A minibinder for a phage integrase N-terminal SAM-like domain

How can a small protein hold on to a helical surface where aromatic rings lie among alanines and glycines, with charged side chains close by? Covering the nonpolar parts releases water, but any polar group buried along the way needs a new partner. That was the problem posed by our target, a phage integrase N-terminal SAM-like domain-containing protein from Actinomycetes. Every structure and binding effect here was computed, and however plausible, none was measured.

The target sequence was: MFDAMLRGWRAQQESRGLKDETIDPRERLIRRFLDFANGYPWQWTLAHMDEWSASLTREKRLAPSTIRSYQGTVRLFTEFLIDARYGWGPACEEAFGAYPVAIAHEWNTLPHLQDYEGDPEARPFTREELQRCRRRINSPCSA

The starting binder, 64 residues long, was: MSEEEREKRFYRVLAKIAVSILEDKDADPEARRYAKGVLEAIESEPSFEDDEEVQELLERAKKQ

The two are predicted to dock like this:
């Protein structure tokens, strides 16, 4: 079950051009979170996230940028599981009577100093906004 | 229901959704790559070799 979720998430990351050097540490981190929560992704809660975040600060004394990266990894994985395009929610609900939910939010993770890099491309009006306009091709004439 | 049977139900639903993605000509390329990855993972699991429903789903996916 969980191995299939990670394999599916690897496929998504590869389709976006990510390499093993980026994907492998992310998978290791998600396995560590799984062990901490002592439960599957459809059982994860805000409490698990909060307790895990506190443990990173208190017990491991990690730098804030490292903690933010770890929290971001959990956010990306749970966003992948929740995304309706991939079907994990329905599969979990049918088999287990529960589904993955968002557990990492802006209000329970470390903030970035800025939402952008400080370079011109960090402006809110970027490639993502243009891609959003083009991703939704539902017109039969546009095919 | 046993843990093994729950796991099989999970994979059957997941396979069905992945096949639906591959059969949807409007699905974006990222979703299609994901669906192929999911079905490859299921096909590599020995426990599904005698699962008739899963094997039918895998056959449908190959036509895409």
């Amino acid at each position: 079950m969980f191995d299939a979720m990670l394999r599916g998430w690897r496929a998504q990351q590869e389709s976006r051009g990510l390499k093993d050097e980026t994907i492998d540490p992310r998978e290791r981190l998600i396995r560590r979170f799984l062990d901490f929560a002592n439960g599957y992704p459809w059982q994860w809660t805000l409490a698990h996230m909060d307790e895990w975040s506190a443990s990173l600060t208190r017990e491991k004394r990690l730098a804030p940028s490292t903690i933010r990266s770890y929290q971001g990894t959990v956010r990306l994985f749970t966003e992948f599981l929740i995304d309706a395009r991939y079907g994990w929610g329905p599969a979990c609900e049918e088999a287990f009577g529960a589904y993955p939910v968002a557990i990492a939010h802006e209000w329970n993770t470390l903030p970035h100093l800025q939402d952008y890099e400080g370079d011109p491309e960090a402006r809110p009006f970027t490639r993502e906004e243009l891609q959003r306009c083009r991703r939704r091709i539902n017109s039969p004439c546009s095919a | 229901m046993s843990e093994e049977e729950r796991e099989k139900r999970f994979y059957r639903v997941l396979a069905k959704i992945a096949v639906s993605i591959l059969e949807d000509k409007d699905a974006d390329p990222e979703a299609r790559r994901y669906a192929k990855g999911v079905l490859e993972a299921i096909e590599s699991e020995p426990s599904f070799e005698d699962d008739e429903e899963v094997q039918e789903l895998l056959e449908r996916a190959k036509k895409q």

The binder met the target with two helices. Each variant was made from the best design so far, which I will call the parent, and was compared with it.

We begin with E30M, for which predicted binding deteriorated. Glu30, on the binder's second helix, had formed salt bridges with the target's Arg16 and Arg85, hydrogen-bonded to Tyr86 and rested against Gln12. Methionine has no charge to offer the arginines, a possible cause, although the variant could not be placed reliably on the target.

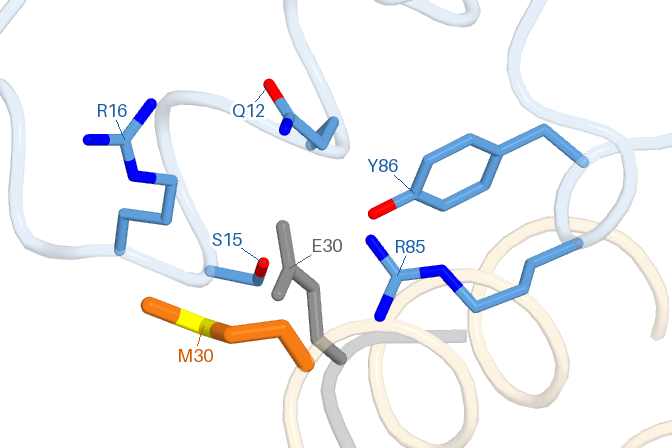
E30M near the target's Arg16, Arg85 and Tyr86, with the old side chain gray, the new one orange and target residues blue. Each close-up shows one of several predicted models, with close polar atoms joined by dashes; the description keeps to bonds found in a majority of the models.

The binder with E30D was expected to bind less avidly than the parent. Aspartate kept the charge on a side chain one carbon shorter. Reach may therefore have mattered in this parent, but again there was no dependable model to inspect.

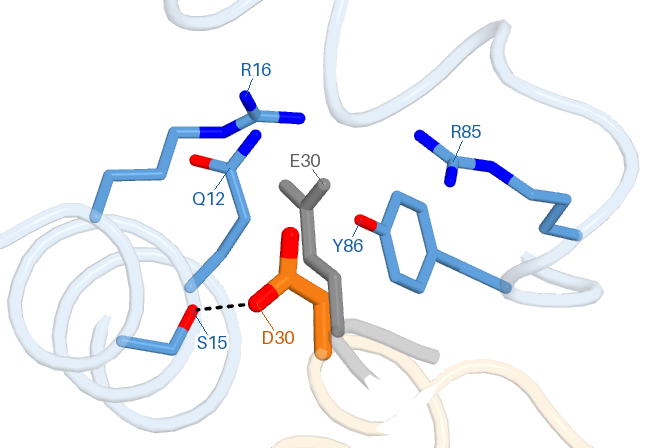
E30D beside the target's Arg16, Arg85 and Tyr86.

The E30Q variant, also built from the starting design, was predicted to be the weaker binder. Glutamine kept the length and gave up the charge, and its placement was uncertain too. These results suggested that the starting interface favored both properties together, and Glu30 stayed.

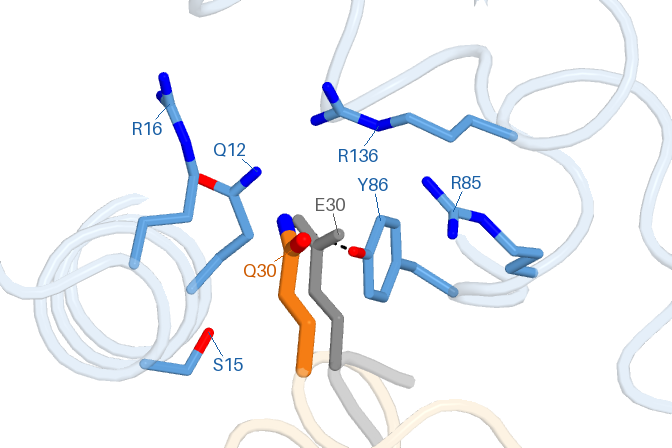
E30Q with the target's Gln12, Arg16, Arg85 and Tyr86.

When introduced into the first helix, E3M improved predicted binding. The binder's Glu3 had made no lasting contact, whereas methionine lay against the target's Phe96, a suitable partner for a flexible, nonpolar chain. The binder's Phe10 let go of that ring, while its Arg6 gained a hydrogen bond to the backbone of target Ala95 and its Val13 reached target Pro90. This variant became the parent.

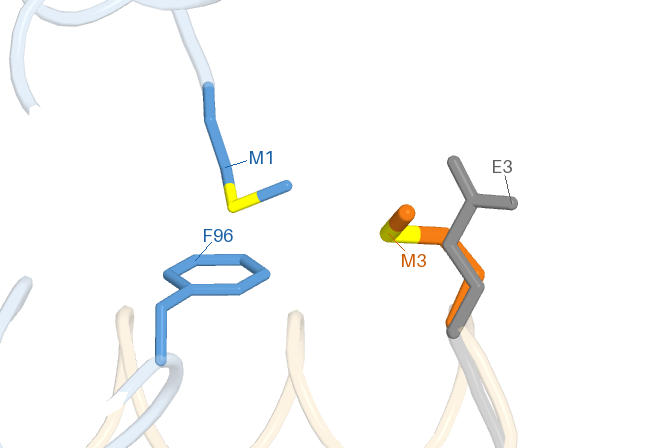
E3M near the target's Met1 and Phe96, with the old binder laid onto the new pose.

With D28W, the modelled interaction suffered badly. Asp28, in a binder loop, had formed a salt bridge with the target's Arg85. Tryptophan removed the charge and put a large ring in the loop. Either might have been responsible, since no trustworthy complex emerged.

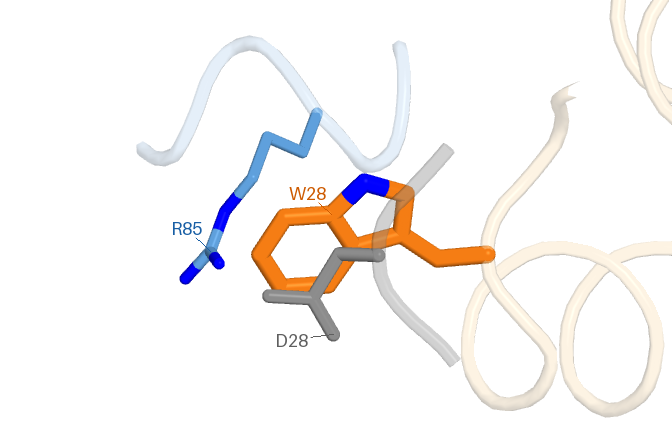
D28W beside the target's Arg85.

For R9D, predicted binding deteriorated sharply. Arg9, on the binder's first helix, had paired with the target's Glu94. Aspartate would set one negative charge near another, so repulsion was a reasonable inference, though the variant's position on the target remained uncertain.

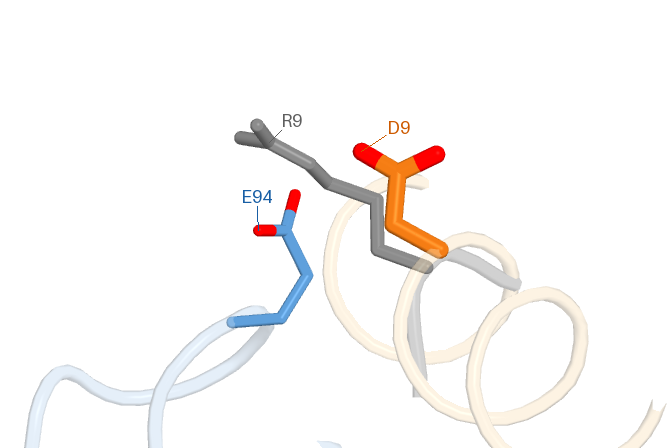
R9D near the target's Glu94, with the variant laid onto the earlier design's pose.

The binder with E40Q was expected to bind far less avidly than the parent. Glu40, on its second helix, had no consistent partner on the target, and the variant gave no reliable complex. The contacts did not explain this result.

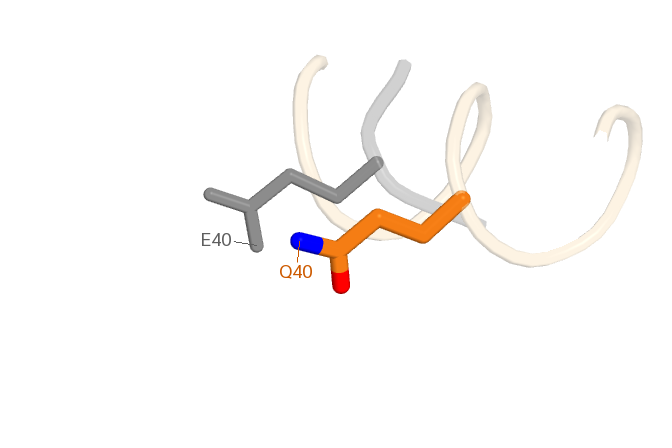
E40Q, with no target residue close enough to be drawn.

The R33H variant was predicted to be the stronger binder by a wide margin. Arg33, on the second helix, had merely leaned on the target's Ser15. Histidine settled against Ala11 and hydrogen-bonded to Glu14, so a compact ring with polar nitrogens apparently suited this mixed surface. Elsewhere, the binder's Arg6 and Arg9 gained contact with target Ala95 and its Val38 with Trp88, while its Leu14 left Ala91. His33 was carried forward alongside Met3.

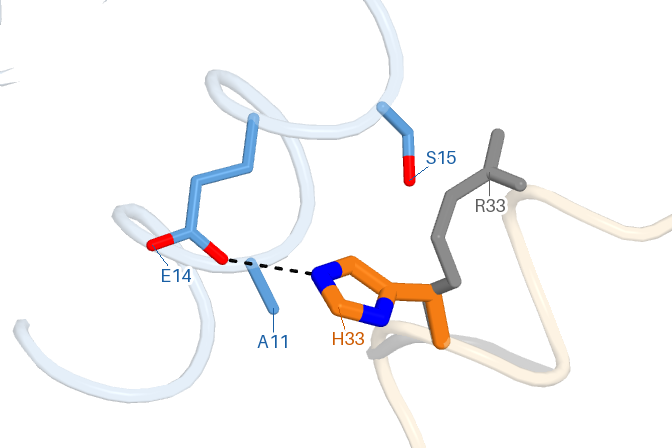
R33H with the target's Ala11, Glu14 and Ser15, the old binder laid onto the new pose.

Introduced together, M3E and Y11F greatly impaired predicted binding. Returning binder position 3 to glutamate gave up methionine's contacts with the target's Tyr40 and Phe96. Further along the first helix, Tyr11 had hydrogen-bonded to the backbone of target Met1; phenylalanine touched Met1 and Ala4 but lacked the hydroxyl for that bond. The loss agreed with the earlier benefit of Met3, but the two mutations' shares could not be separated.

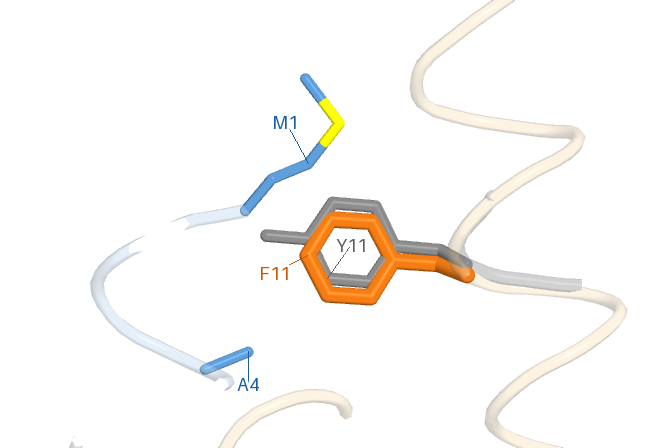
Y11F beside the target's Met1 and Ala4.

The modelled interaction between the target and the R9Q variant suffered. Glutamine still lay against the target's Glu94 and Ala95, but the salt bridge was gone, and the binder's Arg6 lost touch with Ala95. A neutral side chain here cost less than the acidic one had in an earlier parent, which was consistent with a preference for pairing with Glu94.

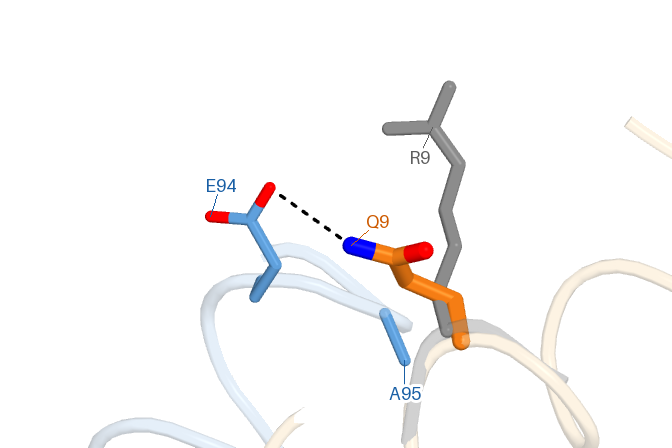
R9Q with the target's Glu94 and Ala95.

For Y11N, predicted binding improved. The binder's Tyr11 had both touched target Met1 and hydrogen-bonded to its backbone, while asparagine made no persistent contact at all. The binder's Phe10 gained target Ala95, and its Glu30 lost the salt bridge to Arg85. Perhaps removing the ring let the helix settle differently, but the contacts offered no clear explanation. Asn11 joined the parent.

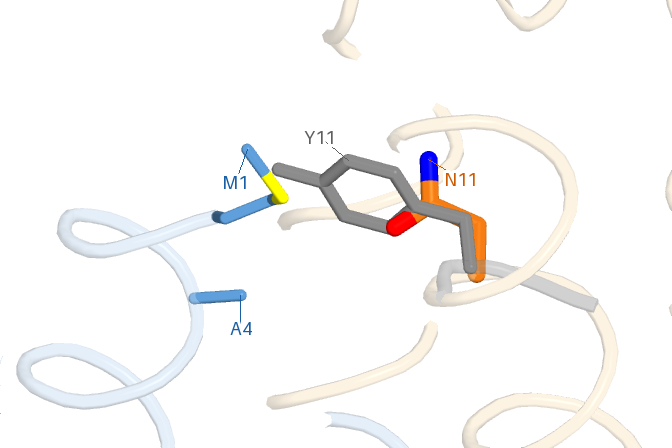
Y11N near the target's Met1 and Ala4.

The binder with R9K and E30Y was expected to bind far less avidly than the parent. Lysine, though positive, touched the target's Ala95 without bridging to Glu94. Tyrosine at binder position 30 kept contact with Ser15 but gave up the salt bridge to Arg16 and the hydrogen bond to Tyr86. The binder's Phe10 also left Ala95. With polar links lost on both helices, neither mutation could be blamed alone.

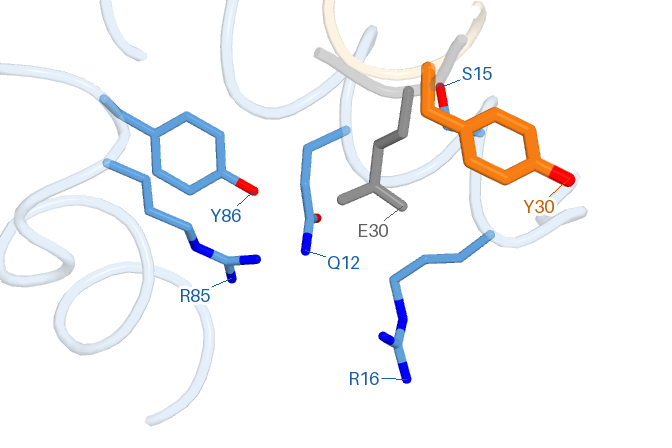
E30Y with the target's Ser15, Arg16 and Tyr86.

The V13R variant was predicted to be much the weaker binder. Val13, on the first helix, had fitted against the target's Pro90, Ala91 and Glu94. Arginine lost Pro90 and formed its own salt bridge with Glu94, while the binder's Arg9 lost both that glutamate and Ala95. The new ion pair seemed only to replace an existing one, at the expense of a close nonpolar fit.

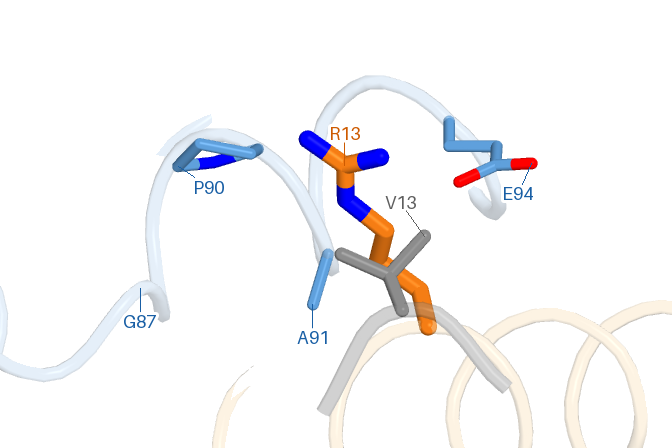
V13R with the target's Pro90, Ala91 and Glu94.

When introduced into the same parent, V13I greatly impaired predicted binding. Isoleucine added just one carbon and still met the target's Ala91 and Glu94, but it too lost Pro90. As with arginine, the binder's Phe10 picked up target Phe96. I would infer that this position had little room for anything larger than valine.

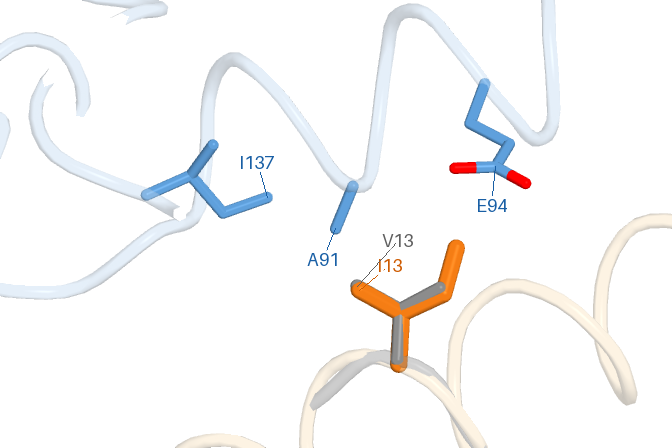
V13I near the target's Ala91 and Glu94, with the old binder laid onto the new pose.

With L14P, the modelled interaction suffered severely. The binder's Leu14 had covered the target's Trp88 and Ala91; proline kept Trp88 and traded Ala91 for Ala4. Proline cannot donate a backbone hydrogen bond and probably distorted the first helix. The effects spread to the second, where His33 lost target Ala11 and its bond to Glu14.

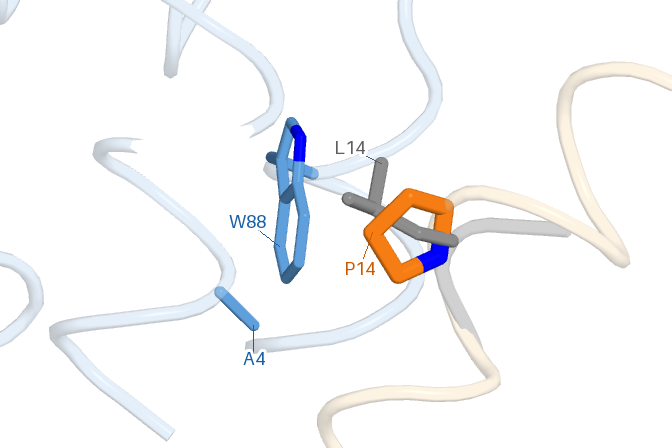
L14P with the target's Ala4 and Trp88, the old binder laid onto the new pose.

For Y34T, predicted binding deteriorated steeply. Tyr34, on the binder's second helix, had nestled against the target's Gly8, Phe80, Tyr86 and Trp88, hydrogen-bonding to Trp88 and the Tyr86 backbone. Threonine still touched Gly8, Phe80 and Tyr86, but lost Trp88 and the hydrogen bonds, presumably because its hydroxyl could not reach as far. Gains elsewhere, including a restored salt bridge from binder Asp28 to target Arg85, did not compensate.

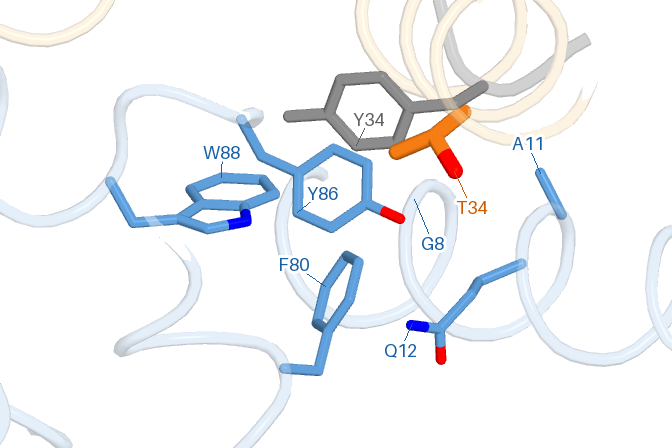
Y34T among the target's Gly8, Phe80, Tyr86 and Trp88.

The binder with E30K was expected to bind about as avidly as the parent. Lysine touched only the target's Ser15, giving up glutamate's salt bridge to Arg16 and hydrogen bond to Tyr86. Why should charge reversal be tolerated when milder changes had hurt? This parent had acquired Met3, Asn11 and His33, so it may have depended less on position 30 than the starting design had. With no clear gain, Glu30 remained.

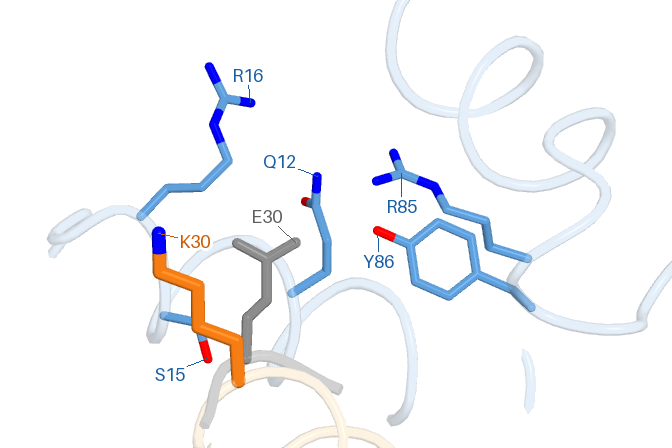
E30K near the target's Ser15, Arg16 and Tyr86.

The variant with I17L and G37A was predicted to be the stronger binder. On the first helix, Ile17 had touched the target's Gly87, and leucine reached the Tyr86 ring instead. On the second, Gly37 had only grazed the target's Arg7, and alanine supplied a methyl group to rest against it. Both replacements also generally favor helices. The binder's Glu30 lost its hydrogen bond to Tyr86, and its Val38 left Trp88. Both mutations were kept, though their separate contributions were unknown.

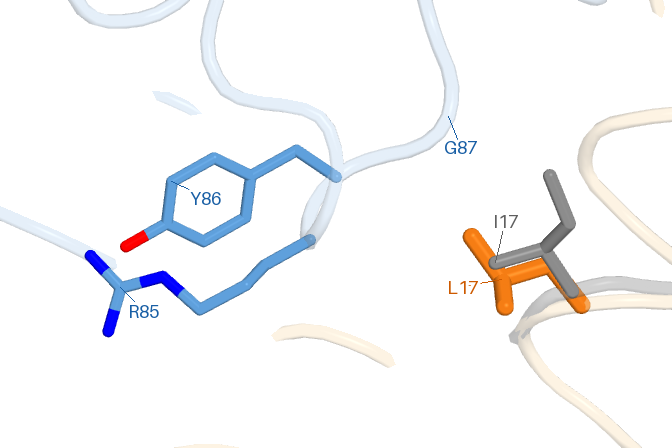
I17L beside the target's Arg85, Tyr86 and Gly87.

When introduced into this new parent, Y34S greatly impaired predicted binding. Serine touched the target's Gly8 and Tyr86 and found a hydrogen bond to the Gly8 backbone, but lost Phe80, Trp88 and tyrosine's hydrogen bonds. The first helix lost contacts too, including the salt bridge from binder Arg9 to target Glu94. As with threonine, a hydroxyl without the ring seemed unable to fill the site.

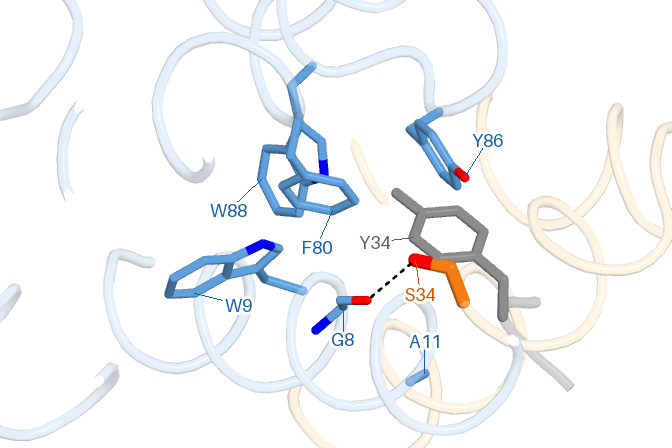
Y34S among the target's Gly8, Phe80, Tyr86 and Trp88.

The best design overall thus carried E3M, Y11N, I17L, R33H and G37A. Its interface was modelled with confidence, and its predicted binding was far better than that of the start.

Its sequence was: MSMEEREKRFNRVLAKLAVSILEDKDADPEARHYAKAVLEAIESEPSFEDDEEVQELLERAKKQ

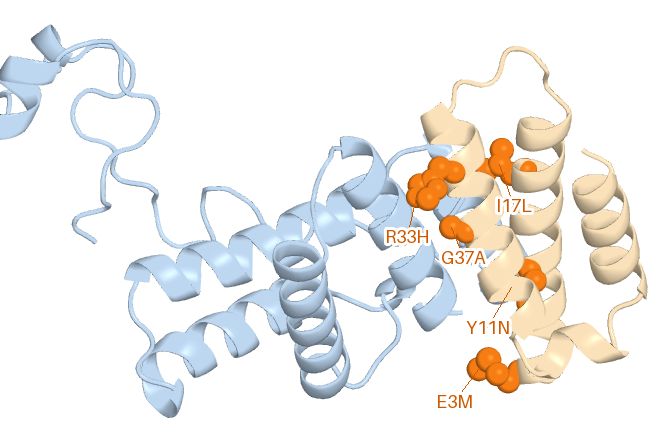
The whole final complex, with the target pale blue, the binder pale orange and side chains that differ from the start as orange spheres.

So what did this target want? The predictions favored a nonpolar face on the binder's first helix: methionine at position 3 against target Phe96, compact valine at 13 against Pro90 and Ala91, and leucine at 14 against Trp88. The binder's Phe10, never varied, sat among the target's Met1, Met5, Trp88 and Cys92. Beside this face, arginine at binder position 9 was preferred for pairing with Glu94, and asparagine did better than tyrosine at 11.

On the second helix, the predictions favored tyrosine at 34, filling the target's aromatic cluster and hydrogen-bonding within it, and histidine at 33, meeting Ala11 and Glu14. Leu17 and Ala37 were favored as a pair. The binder's Glu30 mattered early but appeared more tolerant later, and it ended up touching only target Ser15.

The changes to avoid in the binder, by these predictions, were an acidic or neutral replacement at 9, extra bulk at 13, proline at 14 and a small side chain at 34. Tryptophan at 28 and glutamine at 40 were also disfavored, the latter a reminder that a residue could matter without any steady contact with the target.